The target is a bacterial cell division protein, and the binder is a nanobody of 113 residues.

Target sequence: MARKNEYGDIKEAEKVNTVLSDTTSFNGIMKFKTSLKINGKFNGEIISEGFLIVGERATVKANIKADSVVIAGEVKGNVEARERLELLSTGKLYGNIKTKKLKMADGVIFEGKCEMIRPDMDKQVDRSGILSTSSNSIGVV
Starting binder sequence: DVQLVESGGGLVQPGGSLRLSCAASESTIKGYLMAWYRQGPGEQRELVAVITSGGYTNYADSVKGRFTISRDNAKNMVYLLMSNLRPEDTAVYYCNRDEYGPWGQGTQVTVSS

Backbone model:
């Protein structure tokens, strides 16, 4: 029987306002549904349906996927914030961004590419891919 | 550097309410993570609540549902509304930019019968 490692390197956080202290060093995959504030060192991967805060003193080397992300510290890795990403004046991000909404305060350091997730602004074109006419029979009939 | 002055503390009965204010000067708080902390007698200073420039909030478990942090970037103010106060909430309360820089003198909150 394989040993269950409930206290191993991988831990899922399911708390509303979990805080990893500035003396914490974590390596692994962190999953959570509500909120997490990181004040220490984190290496690995962060996967969430919720809200991540990277505090001013935090150093995060990870790819991040969450609904909302706030960066006041240093992040090395790609960030997918499905709903929004806020970079505060102390924030440093080295990696690519994918998000629907982006706020950057003055003084942010950002080095990477930004892809904005558009709402369905082209949906009318795609849904009516036959924009030419409703009686379009050009050569196709 | 930002200068922070806390006010609004006092003596209150258990179950009572208080509103703390933090007035910032010399620098804007706009763009920065702001927070309230507290320190009881003989205890370490602990984080109570945080608020981003965009208004996102997060709370310590001990105060969740009883305290509300807010900010007014235009007035350069941060607030802490405390409800259903308990004796264990007795502490000096401090405002700071995510533990950055010097602490102010704080404001004393005492919850006693």

Each effect reported here rests on how a structure prediction model scored the modelled interface, so structures and outcomes alike were computed, not measured. Residues are numbered sequentially along each chain.

The first variant carried Y100V, a mutation in CDR3 of the binder. The starting design had no settled placement on the target, so no contacts could be assigned to Tyr100. Judged against the starting design, the Y100V variant's predicted hold on the target was much firmer, and it became the current lead. In the new model, binder Val100 lay against Glu56 and Arg57 of the target. A likely reason is size: valine is much smaller than tyrosine and may be easier to accommodate there.

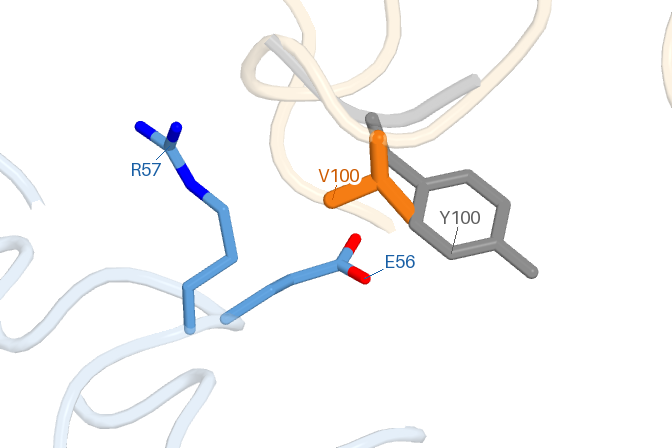
Close-up of Y100V, with the old side chain in gray, the new one in orange and the target's Glu56 and Arg57 in blue; the old binder is laid onto the new pose. Dashes in these pictures mark polar contacts in a single prediction; the text counts only contacts that most of the models share.

The second variant combined S53D/N58L, both in CDR2. In the current lead, binder Ser53 made only marginal contact with target Glu86 and Leu88, while binder Asn58 hydrogen-bonded to target Ser35. With S53D/N58L, the binder was predicted to bind the target far more tightly, and the pair was carried forward. Asp53 still made only light contact, now reaching target Lys103 as well as Glu86 and Leu88. Leu58 gave up the hydrogen bond and nestled against Lys15, Phe51 and Ile53 of the target. A nonpolar side chain probably suits Phe51 and Ile53 better than a polar one, but the two mutations were not separated here.

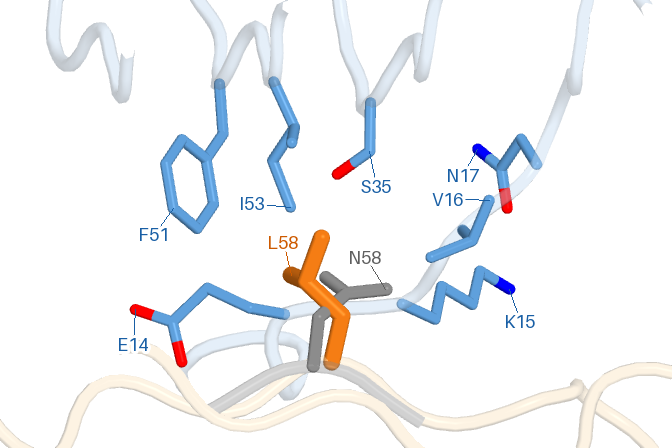
Close-up of N58L, with the target's Lys15, Ser35, Phe51 and Ile53 among the residues drawn.

The third variant, D98Y/V100N, changed two CDR3 positions. Binder Asp98 formed a salt bridge with target Lys37, and its side chain hydrogen-bonded to the backbone of target Glu56 and rested against that residue. Binder Val100 touched Glu56 and Arg57. In our reading, D98Y/V100N was a large predicted loss for binding, and the current lead was kept. The model no longer settled on a placement, so no new contacts could be read. Tyrosine has no negative charge to pair with Lys37, which may have contributed, though the share of each mutation is unknown.

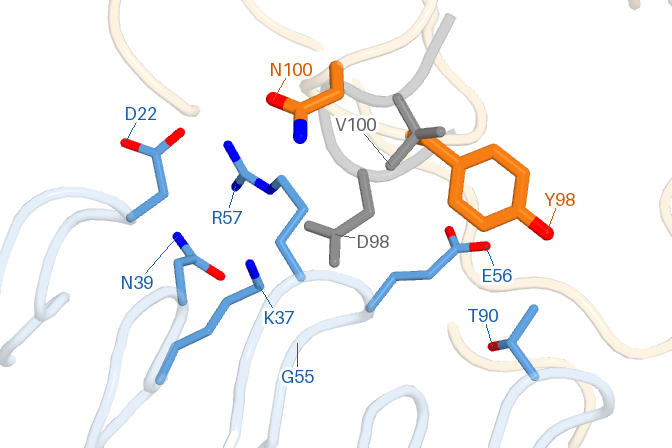
Close-up of D98Y/V100N, laid onto the earlier design's pose, with the target's Lys37, Glu56 and Arg57 among the residues drawn.

The fourth variant returned to CDR2 with L58E alone. Binder Leu58 was in contact with Lys15, Phe51 and Ile53 of the target. The L58E variant was predicted to bind the target worse, a plain drop rather than a collapse, and the mutation was not kept. Glu58 retained contact with Phe51 only. A charged side chain is probably a poor match for a surface that includes Phe51 and Ile53.

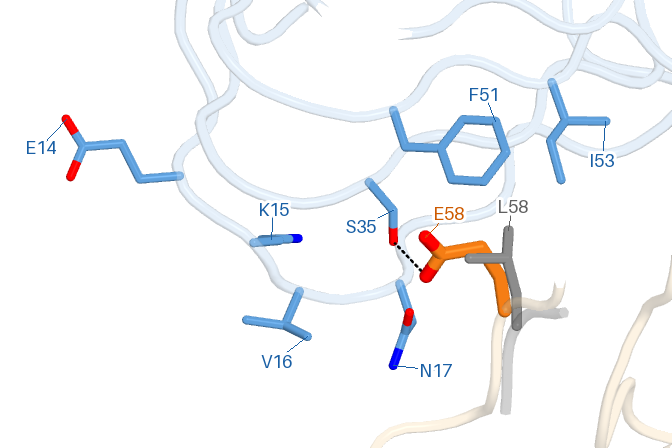
Close-up of L58E, with the target's Lys15, Phe51 and Ile53 among the residues drawn.

The fifth variant carried E99I/V100T in CDR3. Binder Glu99 formed a salt bridge with target Arg57 and lay against it, next to Val100, which touched Glu56 and Arg57. The E99I/V100T variant's predicted grip on the target was far looser than before, and the current lead stood. No reliable placement remained from which to read contacts. Isoleucine cannot form a salt bridge with Arg57, a plausible cause, but this variant could not show which mutation did the damage.

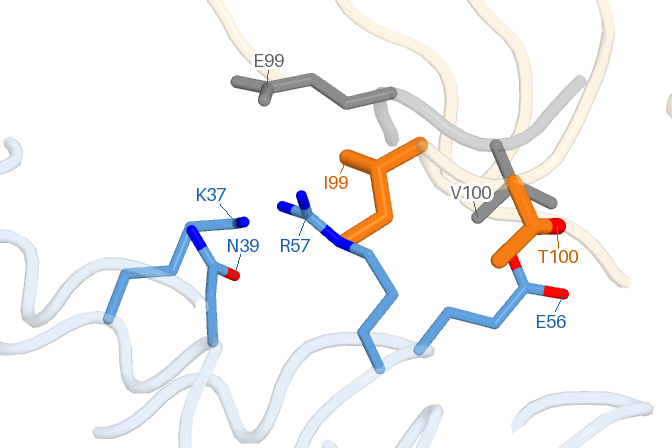
Close-up of E99I/V100T, laid onto the earlier design's pose, with the target's Lys37, Asn39, Glu56 and Arg57 drawn.

The sixth variant, R97W/D98L, replaced two neighboring charged residues of CDR3. Binder Arg97 formed a salt bridge with target Glu56, and binder Asp98 formed one with target Lys37 besides its hydrogen bond to the backbone of Glu56. Judged against the current lead, the R97W/D98L variant's predicted hold on the target was much looser, and neither mutation was retained. The model again found no dependable pose. Both replacements are uncharged, so neither salt bridge could have survived; how much each loss mattered was not resolved.

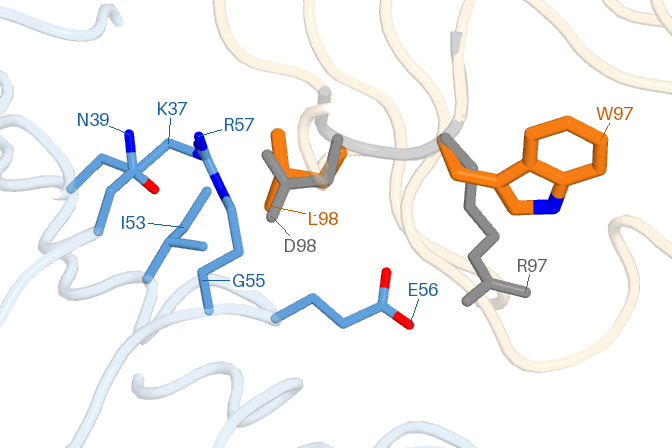
Close-up of R97W/D98L, laid onto the earlier design's pose, with the target's Lys37, Glu56 and Arg57 among the residues drawn.

The seventh variant joined G31D in CDR1 to D98T in CDR3. Binder Gly31 made backbone hydrogen bonds to target Ser89, and Asp98 held the contacts with Lys37 and Glu56 already described. With G31D/D98T, the binder was predicted to bind the target far less tightly, and the current lead was unchanged. The placement was lost, leaving no new contacts to compare. Threonine is polar but uncharged, so it could not replace the salt bridge to Lys37; whether G31D also did harm is unknown.

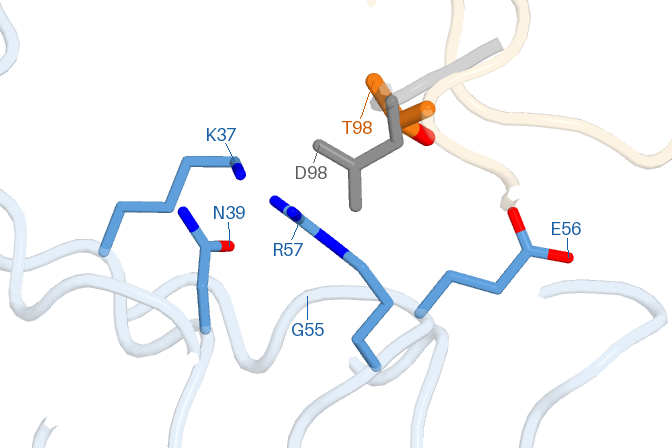
Close-up of D98T, laid onto the earlier design's pose, with the target's Lys37, Asn39, Gly55, Glu56 and Arg57 drawn.

The eighth variant carried T52G in CDR2. Binder Thr52 sat against target Val70 and hydrogen-bonded to target Glu86. In our reading, T52G was a large predicted loss for binding, and it was dropped. Gly52 kept no steady contact, and the whole pose shifted: binder Tyr32 came away from target Ser89, and Glu99 no longer lay against Arg57. Glycine has no side chain to supply what threonine did, which probably accounts for at least the local losses.

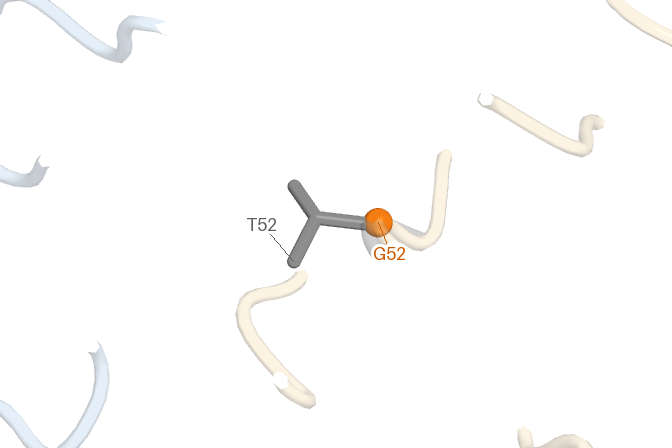
Close-up of T52G, with the old binder laid onto the new pose and no target residue close enough to be drawn.

The ninth variant tested position 98 by itself, with D98G. As before, binder Asp98 paired with target Lys37 and hydrogen-bonded to the backbone of Glu56. The D98G variant was predicted to bind the target much worse, and the current lead was kept. No trustworthy pose was left. Since this was the only mutation, the effect belongs to position 98, and the likeliest reason is the loss of the acidic side chain.

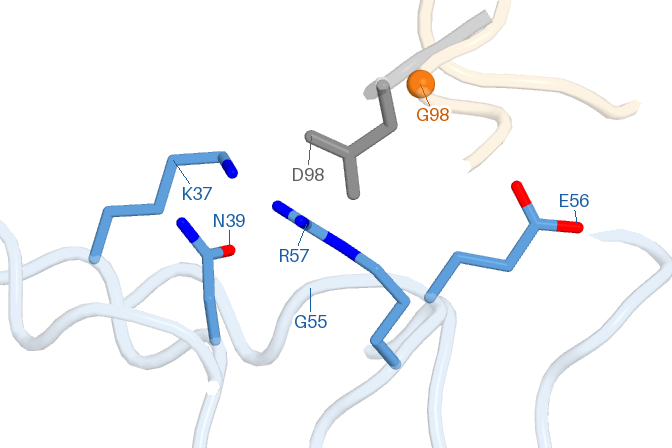
Close-up of D98G, laid onto the earlier design's pose, with the target's Lys37, Asn39, Gly55, Glu56 and Arg57 drawn.

The tenth variant carried Y56M in CDR2, where binder Tyr56 rested on target Arg84. The Y56M variant's predicted grip on the target was plainly tighter than before, and it became the current lead. Met56 kept Arg84 and added Phe51, while binder Asp53 now formed a salt bridge with target Lys103. A long, flexible side chain without a ring may fit between these residues more easily than tyrosine.

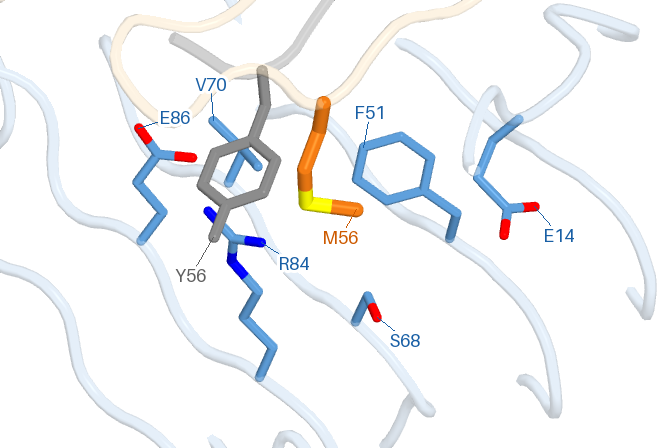
Close-up of Y56M, with the target's Phe51, Val70, Arg84 and Glu86 among the residues drawn.

The eleventh variant combined T52S in CDR2 with V100T in CDR3. Binder Thr52 touched target Val70 and hydrogen-bonded to Glu86; binder Val100 touched Glu56 and Arg57. Judged against the current lead, the T52S/V100T variant's predicted hold on the target was firmer, a plain gain, and both mutations were carried forward. Ser52 preserved both of threonine's contacts, and Thr100 added a hydrogen bond to Glu56. Elsewhere, binder Met56 gained contact with Val70, and Leu58 with Ser35. Threonine's hydroxyl, absent from valine, may have helped, but the gain cannot be assigned to either mutation.

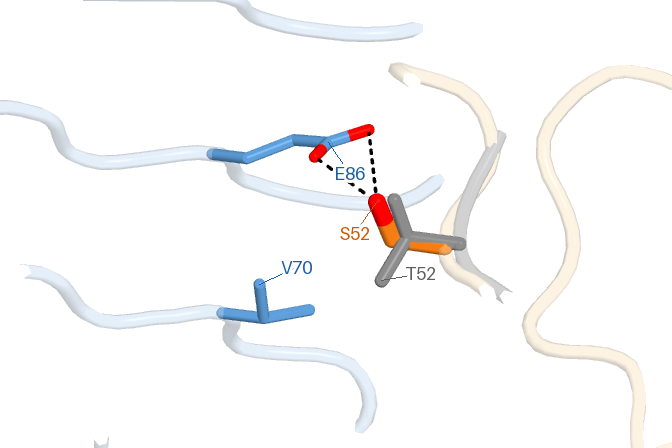
Close-up of T52S, with the target's Val70 and Glu86 drawn.

The twelfth variant carried S52T/T100Y, again pairing CDR2 with CDR3. Binder Ser52 contacted Val70 and Glu86, and binder Thr100 hydrogen-bonded to Glu56 while lying against it and Arg57. With S52T/T100Y, the binder was predicted to bind the target far less tightly, and the current lead remained. Thr52 reproduced the contacts of serine, whereas Tyr100 kept only a faint contact with Glu56. The bulk of tyrosine is the likelier problem, although the pair was not split.

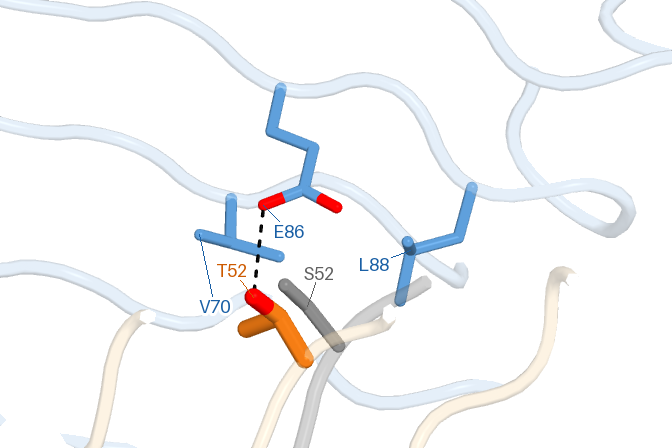
Close-up of S52T, with the target's Val70, Glu86 and Leu88 drawn.

The thirteenth variant carried D53A in CDR2. Binder Asp53 formed a salt bridge with target Lys103, and its backbone hydrogen-bonded to Glu86, even though the two acidic side chains lay close together. In our reading, D53A was a large predicted loss for binding, and it was not adopted. Ala53 made only slight contact with Glu86 and Leu88. Contacts also disappeared farther away: Tyr32 with Ser89, Leu33 with Ala72, and Glu99 against Arg57. Alanine has no charge to pair with Lys103, which probably explains part of the drop.

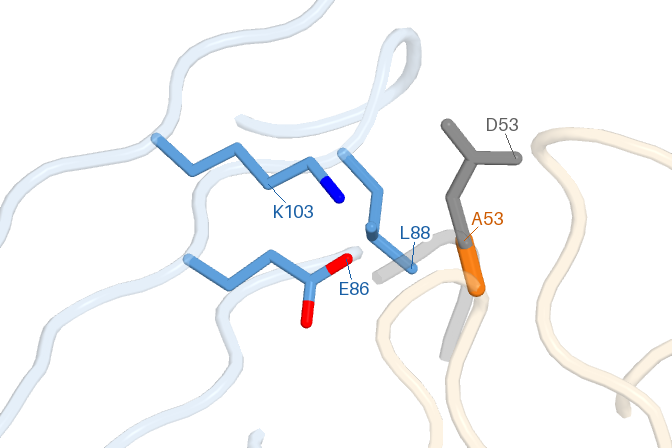
Close-up of D53A, with the target's Glu86, Leu88 and Lys103 drawn.

The fourteenth variant carried Y59Q, near the end of CDR2. Binder Tyr59 made a hydrogen bond to target Asn17 through its backbone. The Y59Q variant was predicted to bind the target about as well, and the current lead stayed in place. Gln59 made the same backbone hydrogen bond. Because the contact did not depend on the side chain, exchanging that side chain probably mattered little.

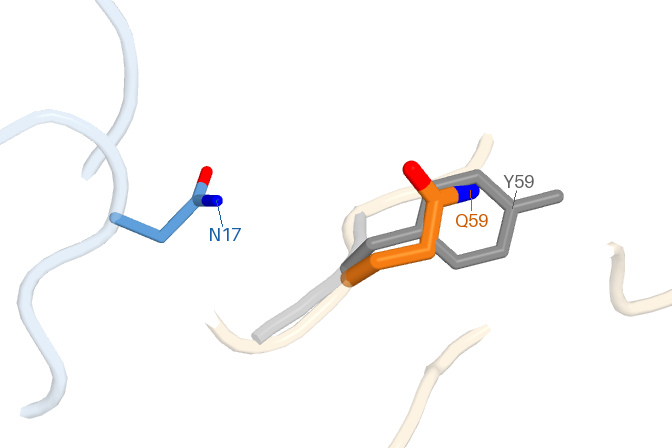
Close-up of Y59Q, with the target's Asn17 drawn.

The fifteenth variant, D98K/E99D, reversed one charge in CDR3 and shortened the neighboring acid. Binder Asp98 paired with Lys37 and hydrogen-bonded to the backbone of Glu56; binder Glu99 paired with Arg57. The D98K/E99D variant's predicted grip on the target was far looser than before, and the current lead was retained. Lys98 only grazed Glu56 and Arg57, while Asp99 paired with Lys37 instead of Arg57. The salt bridge from Arg97 to Glu56, the hydrogen bond from Thr100 to Glu56 and the contact between Tyr32 and Ser89 were also lost. Lysine at position 98 would be expected to repel Lys37, though the separate effect of E99D is unknown.

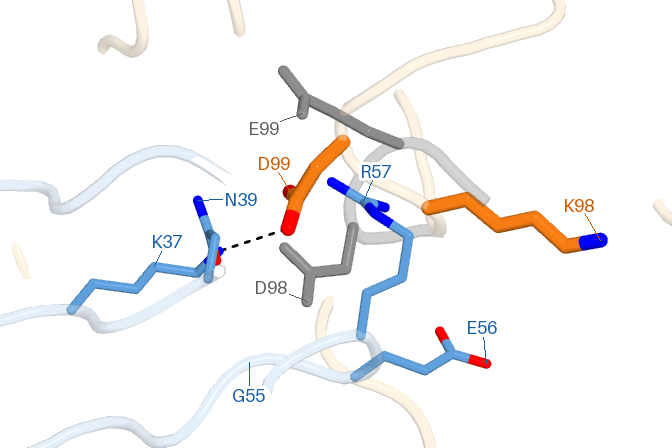
Close-up of D98K/E99D, with the target's Lys37, Asn39, Gly55, Glu56 and Arg57 drawn.

The sixteenth variant paired L33V in CDR1 with T100V in CDR3. Binder Leu33 lay against Ile53, Ala72 and Leu88 of the target, and binder Thr100 contacted Glu56 and Arg57, with a hydrogen bond to Glu56. Judged against the current lead, the L33V/T100V variant's predicted hold on the target was much looser, and neither mutation was kept. Val33 reached only Leu88, and Val100 kept its contacts but not the hydrogen bond. Valine is smaller than leucine and may fill this nonpolar site less well, but the contacts do not fully explain so large a drop.

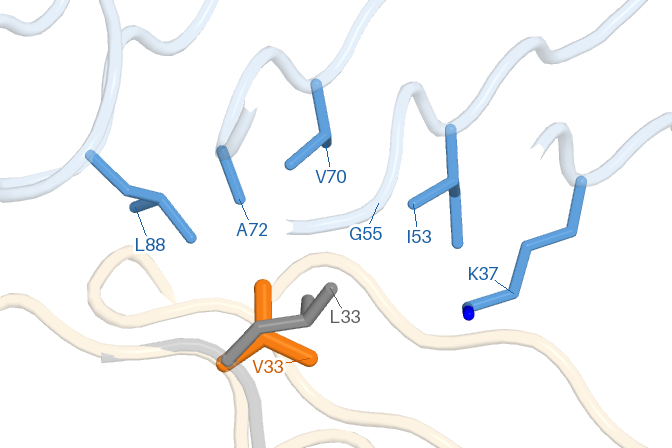
Close-up of L33V, with the target's Ile53, Ala72 and Leu88 among the residues drawn.

The seventeenth variant carried M56Q in CDR2. Binder Met56 touched Phe51, Ser68, Val70 and Arg84 of the target. With M56Q, the binder was predicted to bind the target just as tightly, and the current lead was left unchanged. Gln56 stayed against Phe51, Val70 and Arg84 and formed hydrogen bonds to Ser68 and Glu86. Glutamine is also long and flexible, and its new polar contacts may have offset the loss of a more nonpolar side chain.

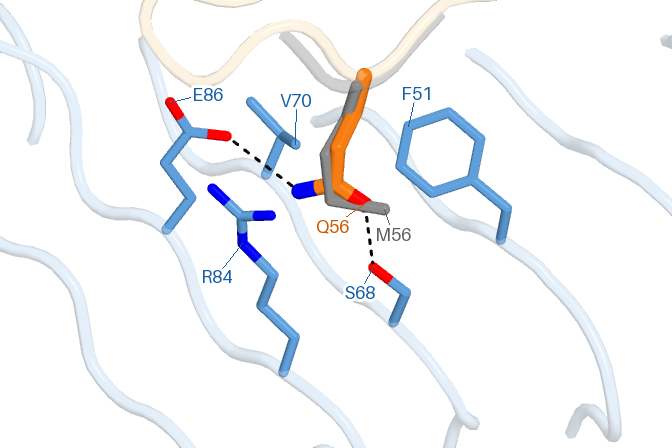
Close-up of M56Q, with the target's Phe51, Ser68, Val70, Arg84 and Glu86 drawn.

The best design overall was therefore the T52S/V100T variant, which differed from the start by T52S, S53D, Y56M, N58L and Y100T and was predicted to bind far better.

Final binder sequence: DVQLVESGGGLVQPGGSLRLSCAASESTIKGYLMAWYRQGPGEQRELVAVISDGGMTLYADSVKGRFTISRDNAKNMVYLLMSNLRPEDTAVYYCNRDETGPWGQGTQVTVSS

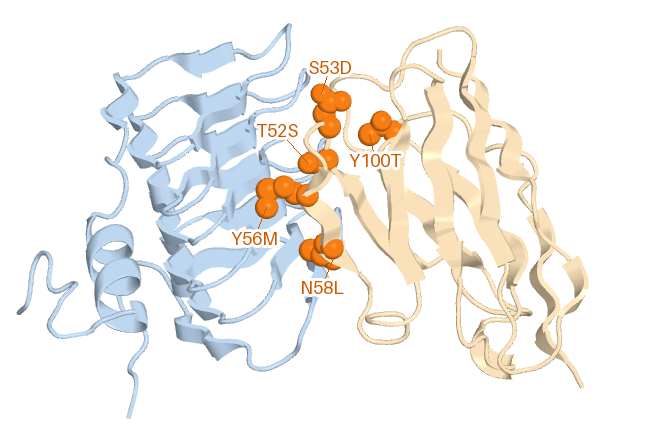
The whole final complex, with the target in pale blue, the binder in pale orange and the side chains that differ from the start shown as orange spheres.

Taken together, the predictions favored a binder that matched the charges of this target and covered its nonpolar strand residues. The clearest requirement was an acid at position 98, facing Lys37: glycine alone was very costly there, and tyrosine, leucine, threonine and lysine all failed in combinations. Asp53, facing Lys103, was likewise far better than alanine. Glu99 opposite Arg57 and Arg97 opposite Glu56 appeared worth keeping, although they were changed only alongside other residues.

Position 100 favored a small side chain, threonine or valine, beside Glu56 and Arg57. Tyrosine was poor there in two backgrounds, once in a pair, and asparagine was tried only in a failed pair. Position 52 favored a small hydroxyl side chain, serine or threonine, to reach Val70 and Glu86; glycine was to be avoided.

For the nonpolar surface, leucine at position 58 suited Phe51 and Ile53 better than glutamate did. Leucine at position 33 covered Ile53, Ala72 and Leu88, and the case against valine there is weaker because it was tested only in a pair. Position 56 favored a long, flexible side chain, with methionine and glutamine about equal and tyrosine less favorable. Gly31, which met Ser89 through its backbone, was best left alone, though its only replacement was also tested in a pair. Position 59 tolerated a new side chain, since its contact with Asn17 came from the backbone.